# Nanobody recognition of a Vogesella CZB domain-containing protein

The target is a CZB domain-containing protein from Vogesella: MAKAITAGTNASFMEVVKLDHVVYKMEIYKAFIGYHTLDAGQLSNHTHCRLGKWYYEGRGHQQCRDQTSYGQLEAPHARVHESGKAALQAFYAADYSAASQALATMEQSSEEVMGLLDRLVHLSH

The starting binder is a nanobody, numbered sequentially like the target: QVQLQESGGGLVQAGGSLRLSCAVSGSTVSEYFMGWYRQAPGKQREFVASILRKGTTVYRDSVKGRFTISRDNAKNTVYLQMNSLKPEDTAVYYCNAEEEGERGFLAEKNYWGQGTQVTVSS

The predicted pose of the binder on its target:
């Protein structure tokens, strides 16, 4: 019973974190099409978002830090946040080439994060 | 109203050290995620270091082992000790206070200082 509840809780948390990053990217794309204005300063740093809190001071730090996938998560996660902010800044500076490159980096890094999170869920069963 | 005041910047030769201070007024420093960012001319503002609510410190890879962030709750101040400075560390350094939000990717409120110039000569 406790193991099944813990596994279900971890899987639910990882799905929430994945959704967070999907919404993060959507807010950036909405800014690009003029739906709203989004200041890069409104976006959380990779250390302060929900995944970051789990990673540095939460259950990830406490329970997963010996896993290879955990150790591999920090760099691409930081890159998602950094490149998303860079894309907004370049877009508002009318540097659309730089904005496009930053978006590509953001998407590639997001894919890496999603894959690593999937591995962590499987290991936590 | 929350205000952040940076100090301690200046000109230093490569290999030298500086200690930046960020005094917080209008609120308690422990209520926020505190961090340091920097911006060199023509570049984007980039993360340098953060101290989380439980005291965990996180650093940009290029400054790990050289920079140390710390927090003094009694003085309501955050510090950045910068050792072994390199010319590429030259930038305006900004203190940041991020209020924890309920969302996983947006800050509830963000506060920024006006910045302090750090110049590292070769």
């Amino acid at each position: 019973m406790a193991k099944a509840i813990t596994a279900g809780t971890n899987a639910s948390f990882m799905e929430v974190v994945k959704l967070d990053h999907v919404v993060y990217k959507m807010e950036i794309y909405k800014a690009f099409i003029g739906y709203h204005t989004l200041d890069a300063g409104q976006l959380s740093n990779h250390t302060h978002c929900r995944l970051g809190k789990w990673y540095y001071e939460g259950r990830g730090h406490q329970q997963c830090r010996d896993q290879t996938s955990y150790g591999q998560l920090e760099a691409p996660h930081a890159r998602v946040h950094e490149s998303g902010k860079a894309a907004l800044q370049a877009f508002y500076a009318a540097d659309y080439s730089a904005a496009s490159q930053a978006l590509a980096t953001m998407e590639q890094s997001s894919e890496e994060v999603m894959g690593l999170l999937d591995r962590l869920v499987h290991l936590s069963h | 109203q929350v205000q952040l005041q940076e100090s301690g910047g200046g000109l230093v030769q490569a290999g030298g050290s500086l200690r930046l201070s960020c005094a917080v007024s209008g609120s308690t420093v422990s209520e926020y995620f505190m961090g340091w960012y920097r911006q060199a001319p023509g570049k984007q503002r980039e993360f340098v270091a953060s101290i989380l609510r439980k005291g965990t410190t996180v650093y940009r890879d290029s400054v790990k082992g050289r920079f140390t962030i710390s927090r003094d709750n009694a003085k309501n101040t955050v510090y950045l000790q910068m050792n072994s400075l390199k010319p590429e560390d030259t930038a305006v350094y900004y203190c940041n206070a991020e209020e924890e939000g309920e969302r996983g990717f947006l800050a509830e409120k963000n506060y920024w200082g006006q910045g302090t110039q750090v110049t590292v000569s070769s």

All structures and binding changes here come from a structure prediction model's assessment of each interface, not from measurement.

## Phe105→Met and Leu106→Phe

In the binder's CDR3 loop, Phe105 rests against target Asp20, Val23, Tyr24 and Glu27, while Leu106 touches target Leu43. Replacing both is expected to enhance affinity, and this variant becomes the working design.

Met105 keeps a backbone hydrogen bond to target Ser44 and reaches His21 and His81, while Phe106 covers target Tyr24, Glu27 and Leu43. A flexible chain beside a ring may fit this surface better, although neither replacement is tested alone.

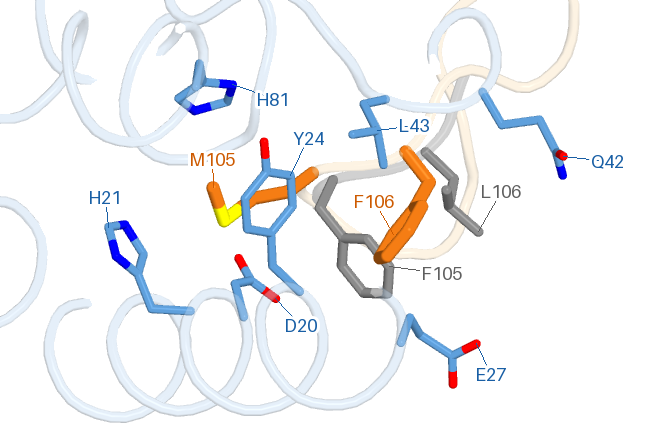
Phe105→Met and Leu106→Phe near target Tyr24, Leu43 and His81, with old side chains gray, new ones orange and target residues blue. Throughout, dashed lines are the polar contacts of just the one model drawn; the text counts only contacts that most of the models share.

## Lys54→Arg

Lys54, in CDR2, lies against target Glu57 and bonds to it through the backbone. With arginine, predicted affinity is essentially unchanged, so lysine stays. Arg54 adds a hydrogen bond to that glutamate's backbone, but the conserved charge probably makes the two interchangeable.

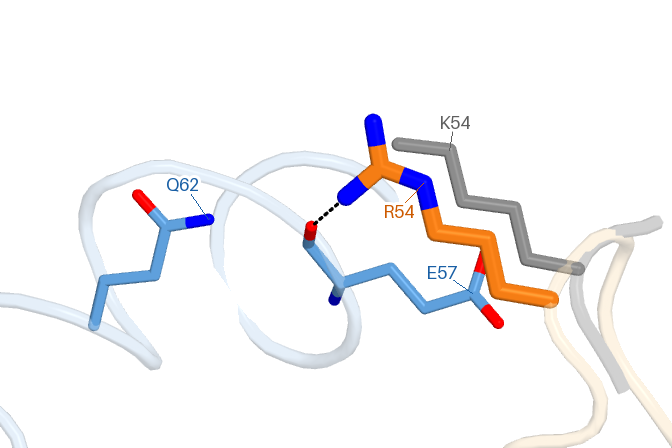
Lys54→Arg beside target Glu57 and Gln62.

## Glu100→Asp, Met105→Phe and Phe106→Ile

Binder Glu100 forms a salt bridge with target Lys53, and Met105 and Phe106 share target Tyr24. The triple replacement is computed to be about neutral and is not adopted.

Asp100 preserves the bridge, Phe105 meets target Val23 and Tyr24, and Ile106 only grazes the surface. The contacts do not explain why this sparser packing is tolerated.

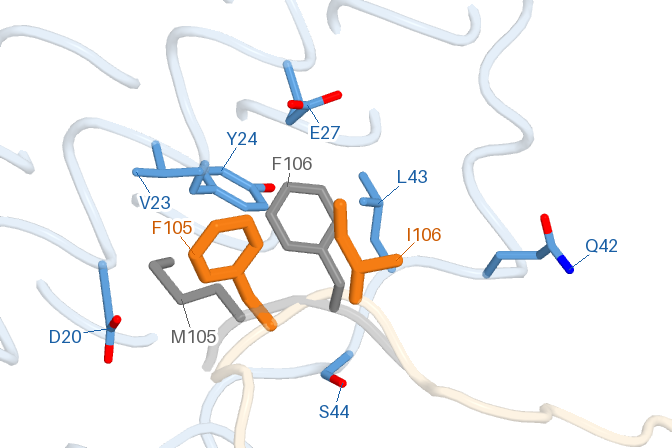
Met105→Phe and Phe106→Ile near target Val23, Tyr24 and Leu43.

## Phe106→Asn

The ring of binder Phe106 lies across target Tyr24, Glu27 and Leu43. Asparagine brings a predicted loss, and phenylalanine is retained. Asn106 merely brushes target Gln42 and Ser44, suggesting that a small polar amide is a poor substitute for hydrophobic surface here.

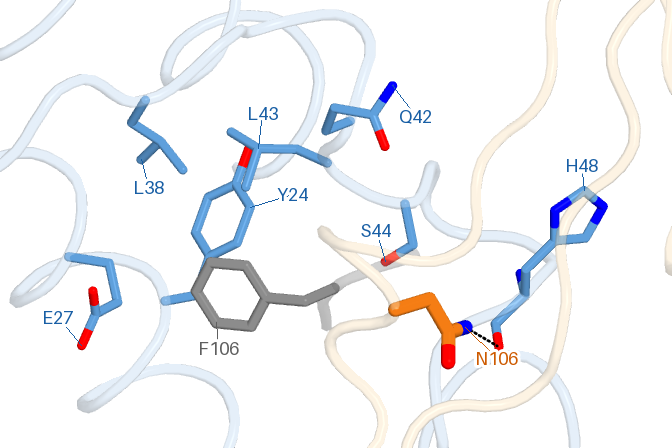
Phe106→Asn among target Tyr24, Glu27, Gln42 and Leu43.

## Thr56→Trp

Binder Thr56 hydrogen-bonds to target Glu57 through both backbone and side chain. Predicted affinity decreases sharply with tryptophan, which is set aside. No reliable binding geometry emerges, but a plausible cause is that the bulky indole removes the bonding hydroxyl and crowds CDR2.

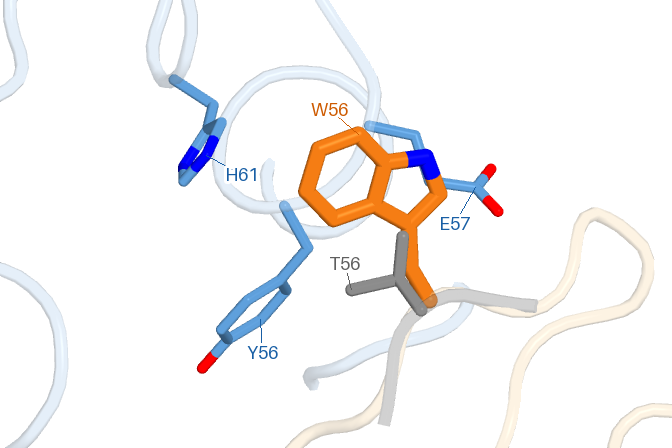
Thr56→Trp near target Tyr56, Glu57 and His61.

## Leu52→Phe and Lys54→Ser

In CDR2, Leu52 nestles against target Thr47, Tyr56 and Glu57, and binder Lys54 also contacts that glutamate. The pair is computed to be unfavorable and is dropped.

Phe52 additionally reaches target His48 and Ser54 bonds to target Glu57, but binder Thr56 loses its backbone bond to the glutamate. Either added bulk or lost positive charge could be responsible.

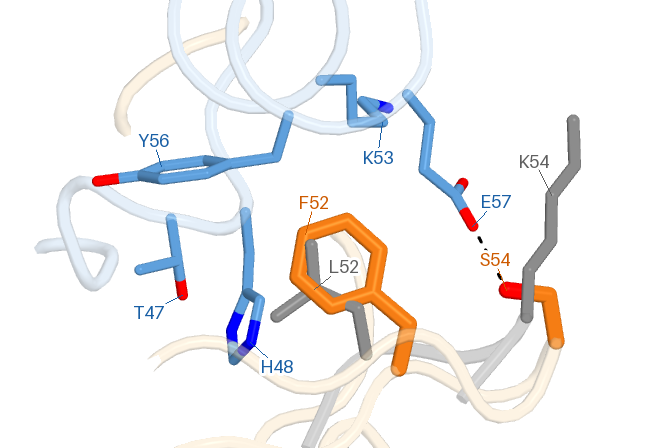
Leu52→Phe and Lys54→Ser near target Thr47, His48 and Glu57.

## Lys109→Gly

Lys109, in CDR3, has no persistent contact with the target. Glycine yields a predicted gain and joins the working design.

Gly109 makes no steady contact either. Elsewhere, binder Met105 gains a backbone hydrogen bond to target Ser44, while binder Glu98 loses its bond to that serine. The benefit is probably indirect, with glycine's conformational freedom letting the loop settle differently.

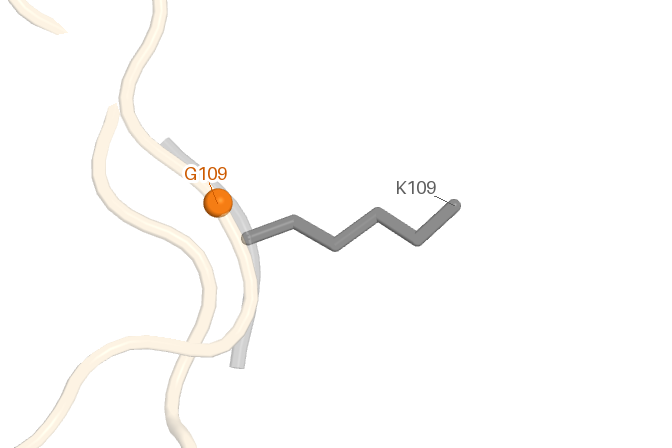
Lys109→Gly, with no target residue close enough to draw.

## Gly104→Phe

Binder Gly104 pairs with target Arg50 through a hydrogen bond between backbones. Phenylalanine is expected to reduce affinity greatly, so glycine remains.

The ring leans on Arg50, but the backbone bond disappears and binder Phe106 loses contact with target Val23 and Tyr24. In this setting, the new side chain seems to disturb the neighboring loop.

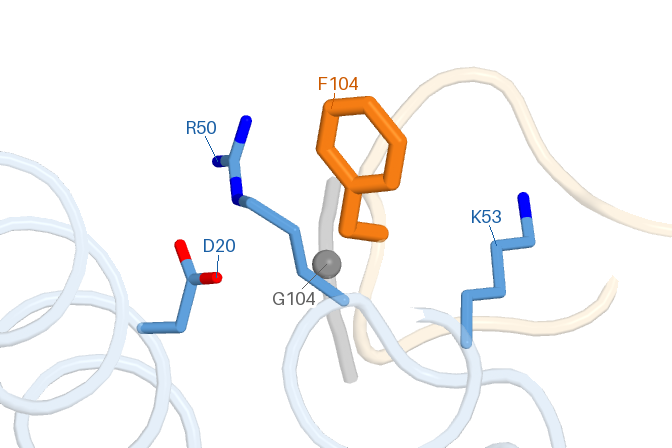
Gly104→Phe near target Asp20, Arg50 and Lys53.

## Leu52→Glu, Thr56→Asp and Ala107→Leu

Binder Leu52 and Thr56 both touch target Glu57, while the backbone of binder Ala107 bonds to that of target Gln42. A large predicted loss follows, and the variant is discarded.

The complex cannot be modelled with confidence. New carboxylates near Glu57 would be expected to repel it, though the larger residue at binder position 107 may also contribute.

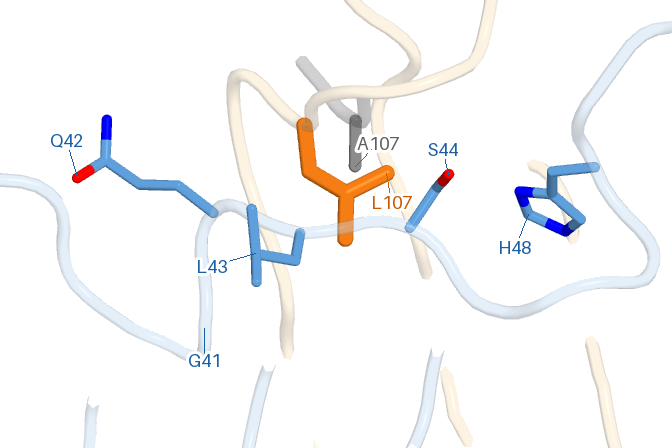
Ala107→Leu near target Gly41, Gln42 and Leu43.

## Leu52→Lys

Binder Leu52 offers only a nonpolar side chain to target Thr47, Tyr56 and Glu57. With lysine, predicted affinity increases substantially, and the replacement is carried forward.

Lys52 forms a salt bridge with target Glu57. The framework also adjusts: binder Tyr37 bonds to target Thr47, binder Gln44 to the backbone of target Ala75, and binder Phe47 meets target Tyr56. Charge pairing likely supports a better seating of the whole nanobody.

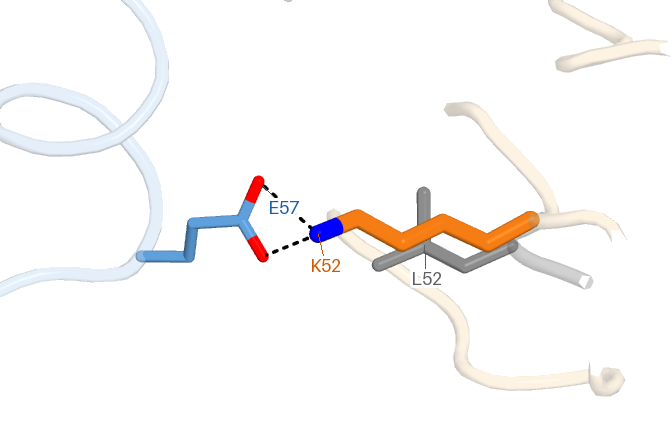
Leu52→Lys beside target Glu57, with the old binder superimposed on the new pose.

## Glu31→Arg, Phe33→Gln and Gly104→Tyr

In CDR1, Glu31 has no stable partner and Phe33 touches target His48. Binder Gly104 by now only skims target Ser44, Cys49 and Arg50. Together the replacements are computed to be favorable, and all enter the working design.

Gln33 hydrogen-bonds to target His48, Tyr104 lies against target Arg50, and Arg31 remains unengaged. Binder Glu98 gains bonds to target Ser44 and His48. Credit cannot be divided, but a ring at position 104 may now be tolerated because glycine's backbone bond is already gone.

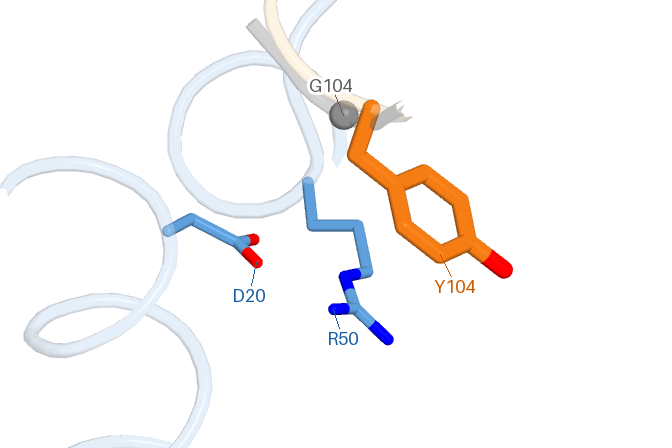
Gly104→Tyr near target Asp20 and Arg50.

## Lys52→Leu

Binder Lys52, paired with target Glu57, reverts here to the starting residue. This is expected to reduce affinity strongly, and lysine is kept.

Leucine still touches the glutamate but cannot form a salt bridge. The nanobody shifts, losing its framework bonds to target Thr47 and Ala75, which supports the idea that the charge pair helps set its orientation.

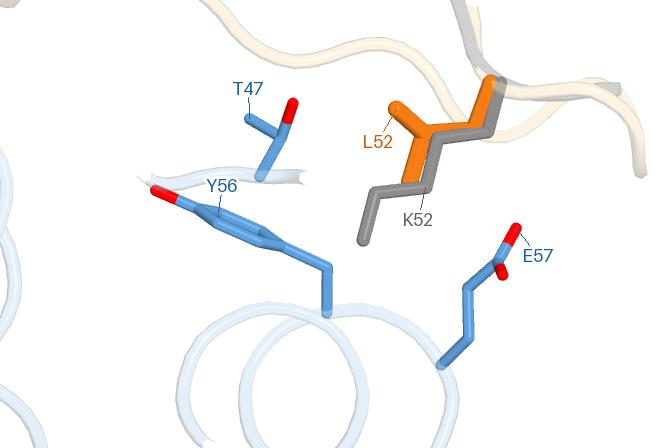
Lys52→Leu near target Thr47, Tyr56 and Glu57, with the old binder overlaid on the new pose.

## Ala107→Tyr and Asn110→His

Binder Ala107 bonds to the backbone of target Gln42, and binder Asn110 bonds to target Gly41, Leu43 and Asn45 along the same loop. The variant is computed to be highly unfavorable and is not kept. Its placement is uncertain, but either ring could plausibly disrupt this close pairing of loops.

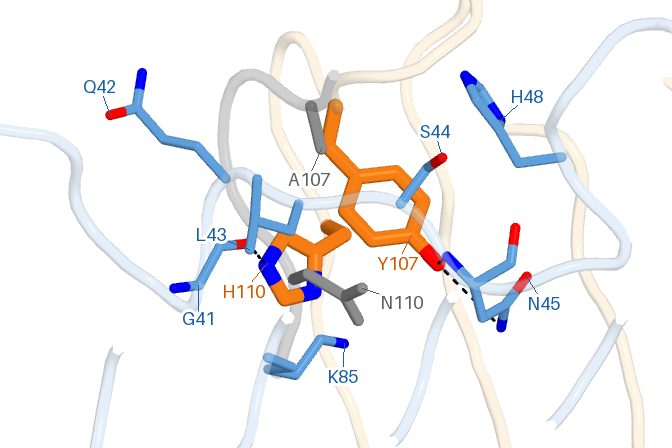
Ala107→Tyr and Asn110→His along target Gly41, Gln42, Leu43 and Asn45.

## Asn110→Lys

The side chain of binder Asn110 bonds to target Asn45 and the backbone of target Leu43. Lysine alone produces a steep predicted loss, so asparagine stays.

Again, no dependable arrangement is found. A short amide both donates and accepts hydrogen bonds, a role that the longer, charged lysine probably cannot fill.

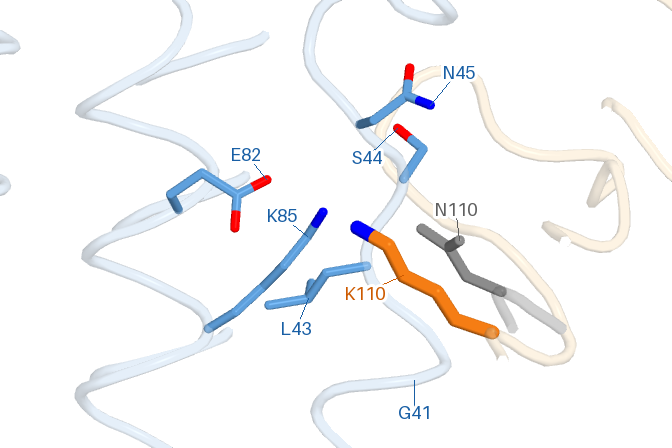
Asn110→Lys near target Gly41, Leu43, Asn45 and Lys85.

## Met105→Leu and Phe106→Val

Binder Met105 sits among target Asp20, His21, Tyr24, Cys49 and His81, while binder Phe106 now touches target Glu27, Leu38 and Leu43. Predicted affinity decreases markedly, leaving the working design unchanged.

Leu105 loses target Asp20 and both histidines, and Val106 retains only target Leu38. These branched chains apparently lack reach, although their separate effects are unknown.

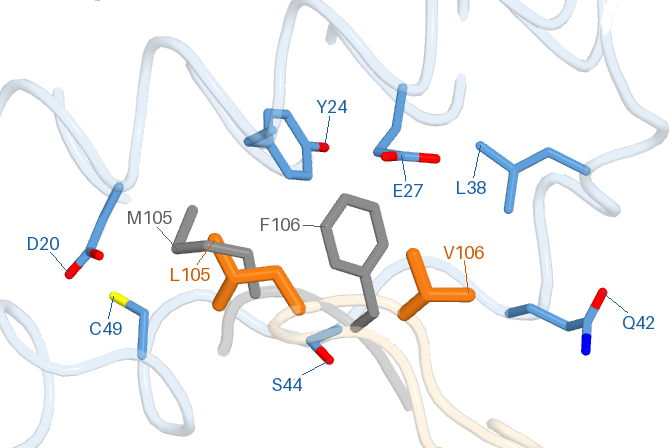
Met105→Leu and Phe106→Val near target Tyr24, Leu38 and Cys49.

## Lys52→Leu and Met105→Phe

Binder Lys52 bridges to target Glu57, and binder Met105 occupies the site lined by target His21 and His81. The result is a large predicted loss, and neither replacement is adopted.

Phe105 reproduces methionine's contacts, whereas Leu52 forfeits the salt bridge and the nanobody moves. Since Lys52→Leu alone behaves similarly, it is the likelier cause.

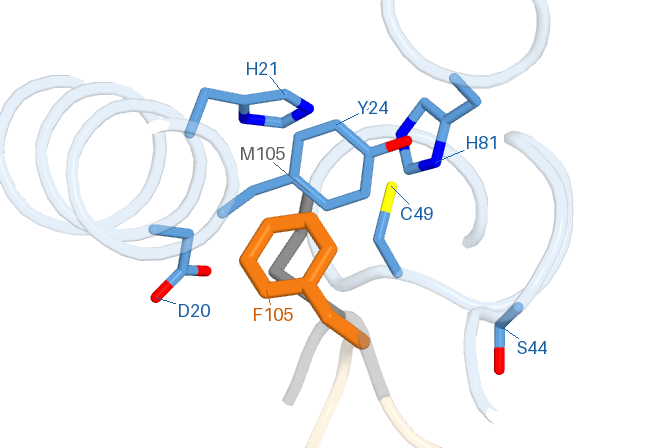
Met105→Phe among target His21, Tyr24, Cys49 and His81.

## The final design

The best design combines Glu31→Arg, Phe33→Gln, Leu52→Lys, Gly104→Tyr, Phe105→Met, Leu106→Phe and Lys109→Gly. Its interface is modelled with confidence, and its predicted affinity is far above that of the starting nanobody.

Its sequence is: QVQLQESGGGLVQAGGSLRLSCAVSGSTVSRYQMGWYRQAPGKQREFVASIKRKGTTVYRDSVKGRFTISRDNAKNTVYLQMNSLKPEDTAVYYCNAEEEGERYMFAEGNYWGQGTQVTVSS

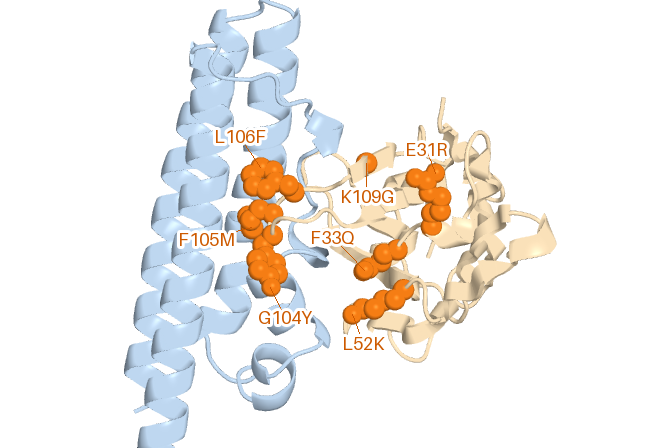
The final complex, with the target pale blue, the binder pale orange and side chains that differ from the start as orange spheres.

## What this target wants from a binder

The predictions most clearly favor lysine at binder position 52, opposite target Glu57, and asparagine at 110, against the target loop from Gly41 to Asn45. They also favor hydrophobic side chains with sufficient reach at binder positions 105 and 106, such as methionine and phenylalanine, and glycine at 109. Binder Gln33 and Tyr104 are supported only as a group with Arg31.

Unchanged residues complete the modelled interface. Binder Tyr37 and Glu98 form hydrogen bonds around target Asn45, while binder Arg45, Arg60, Asp61 and Arg103 form salt bridges with target Glu82, Glu74, Arg65 and Glu27, respectively.

In the binder, the predictions disfavor returning to leucine at 52, or placing tryptophan at 56, asparagine at 106 or lysine at 110. Phenylalanine at 104 is disfavored where glycine makes its backbone bond. Acidic residues at 52 and 56, bulk at 107, and leucine with valine at 105 and 106 also look unfavorable, though that evidence comes only from combined replacements.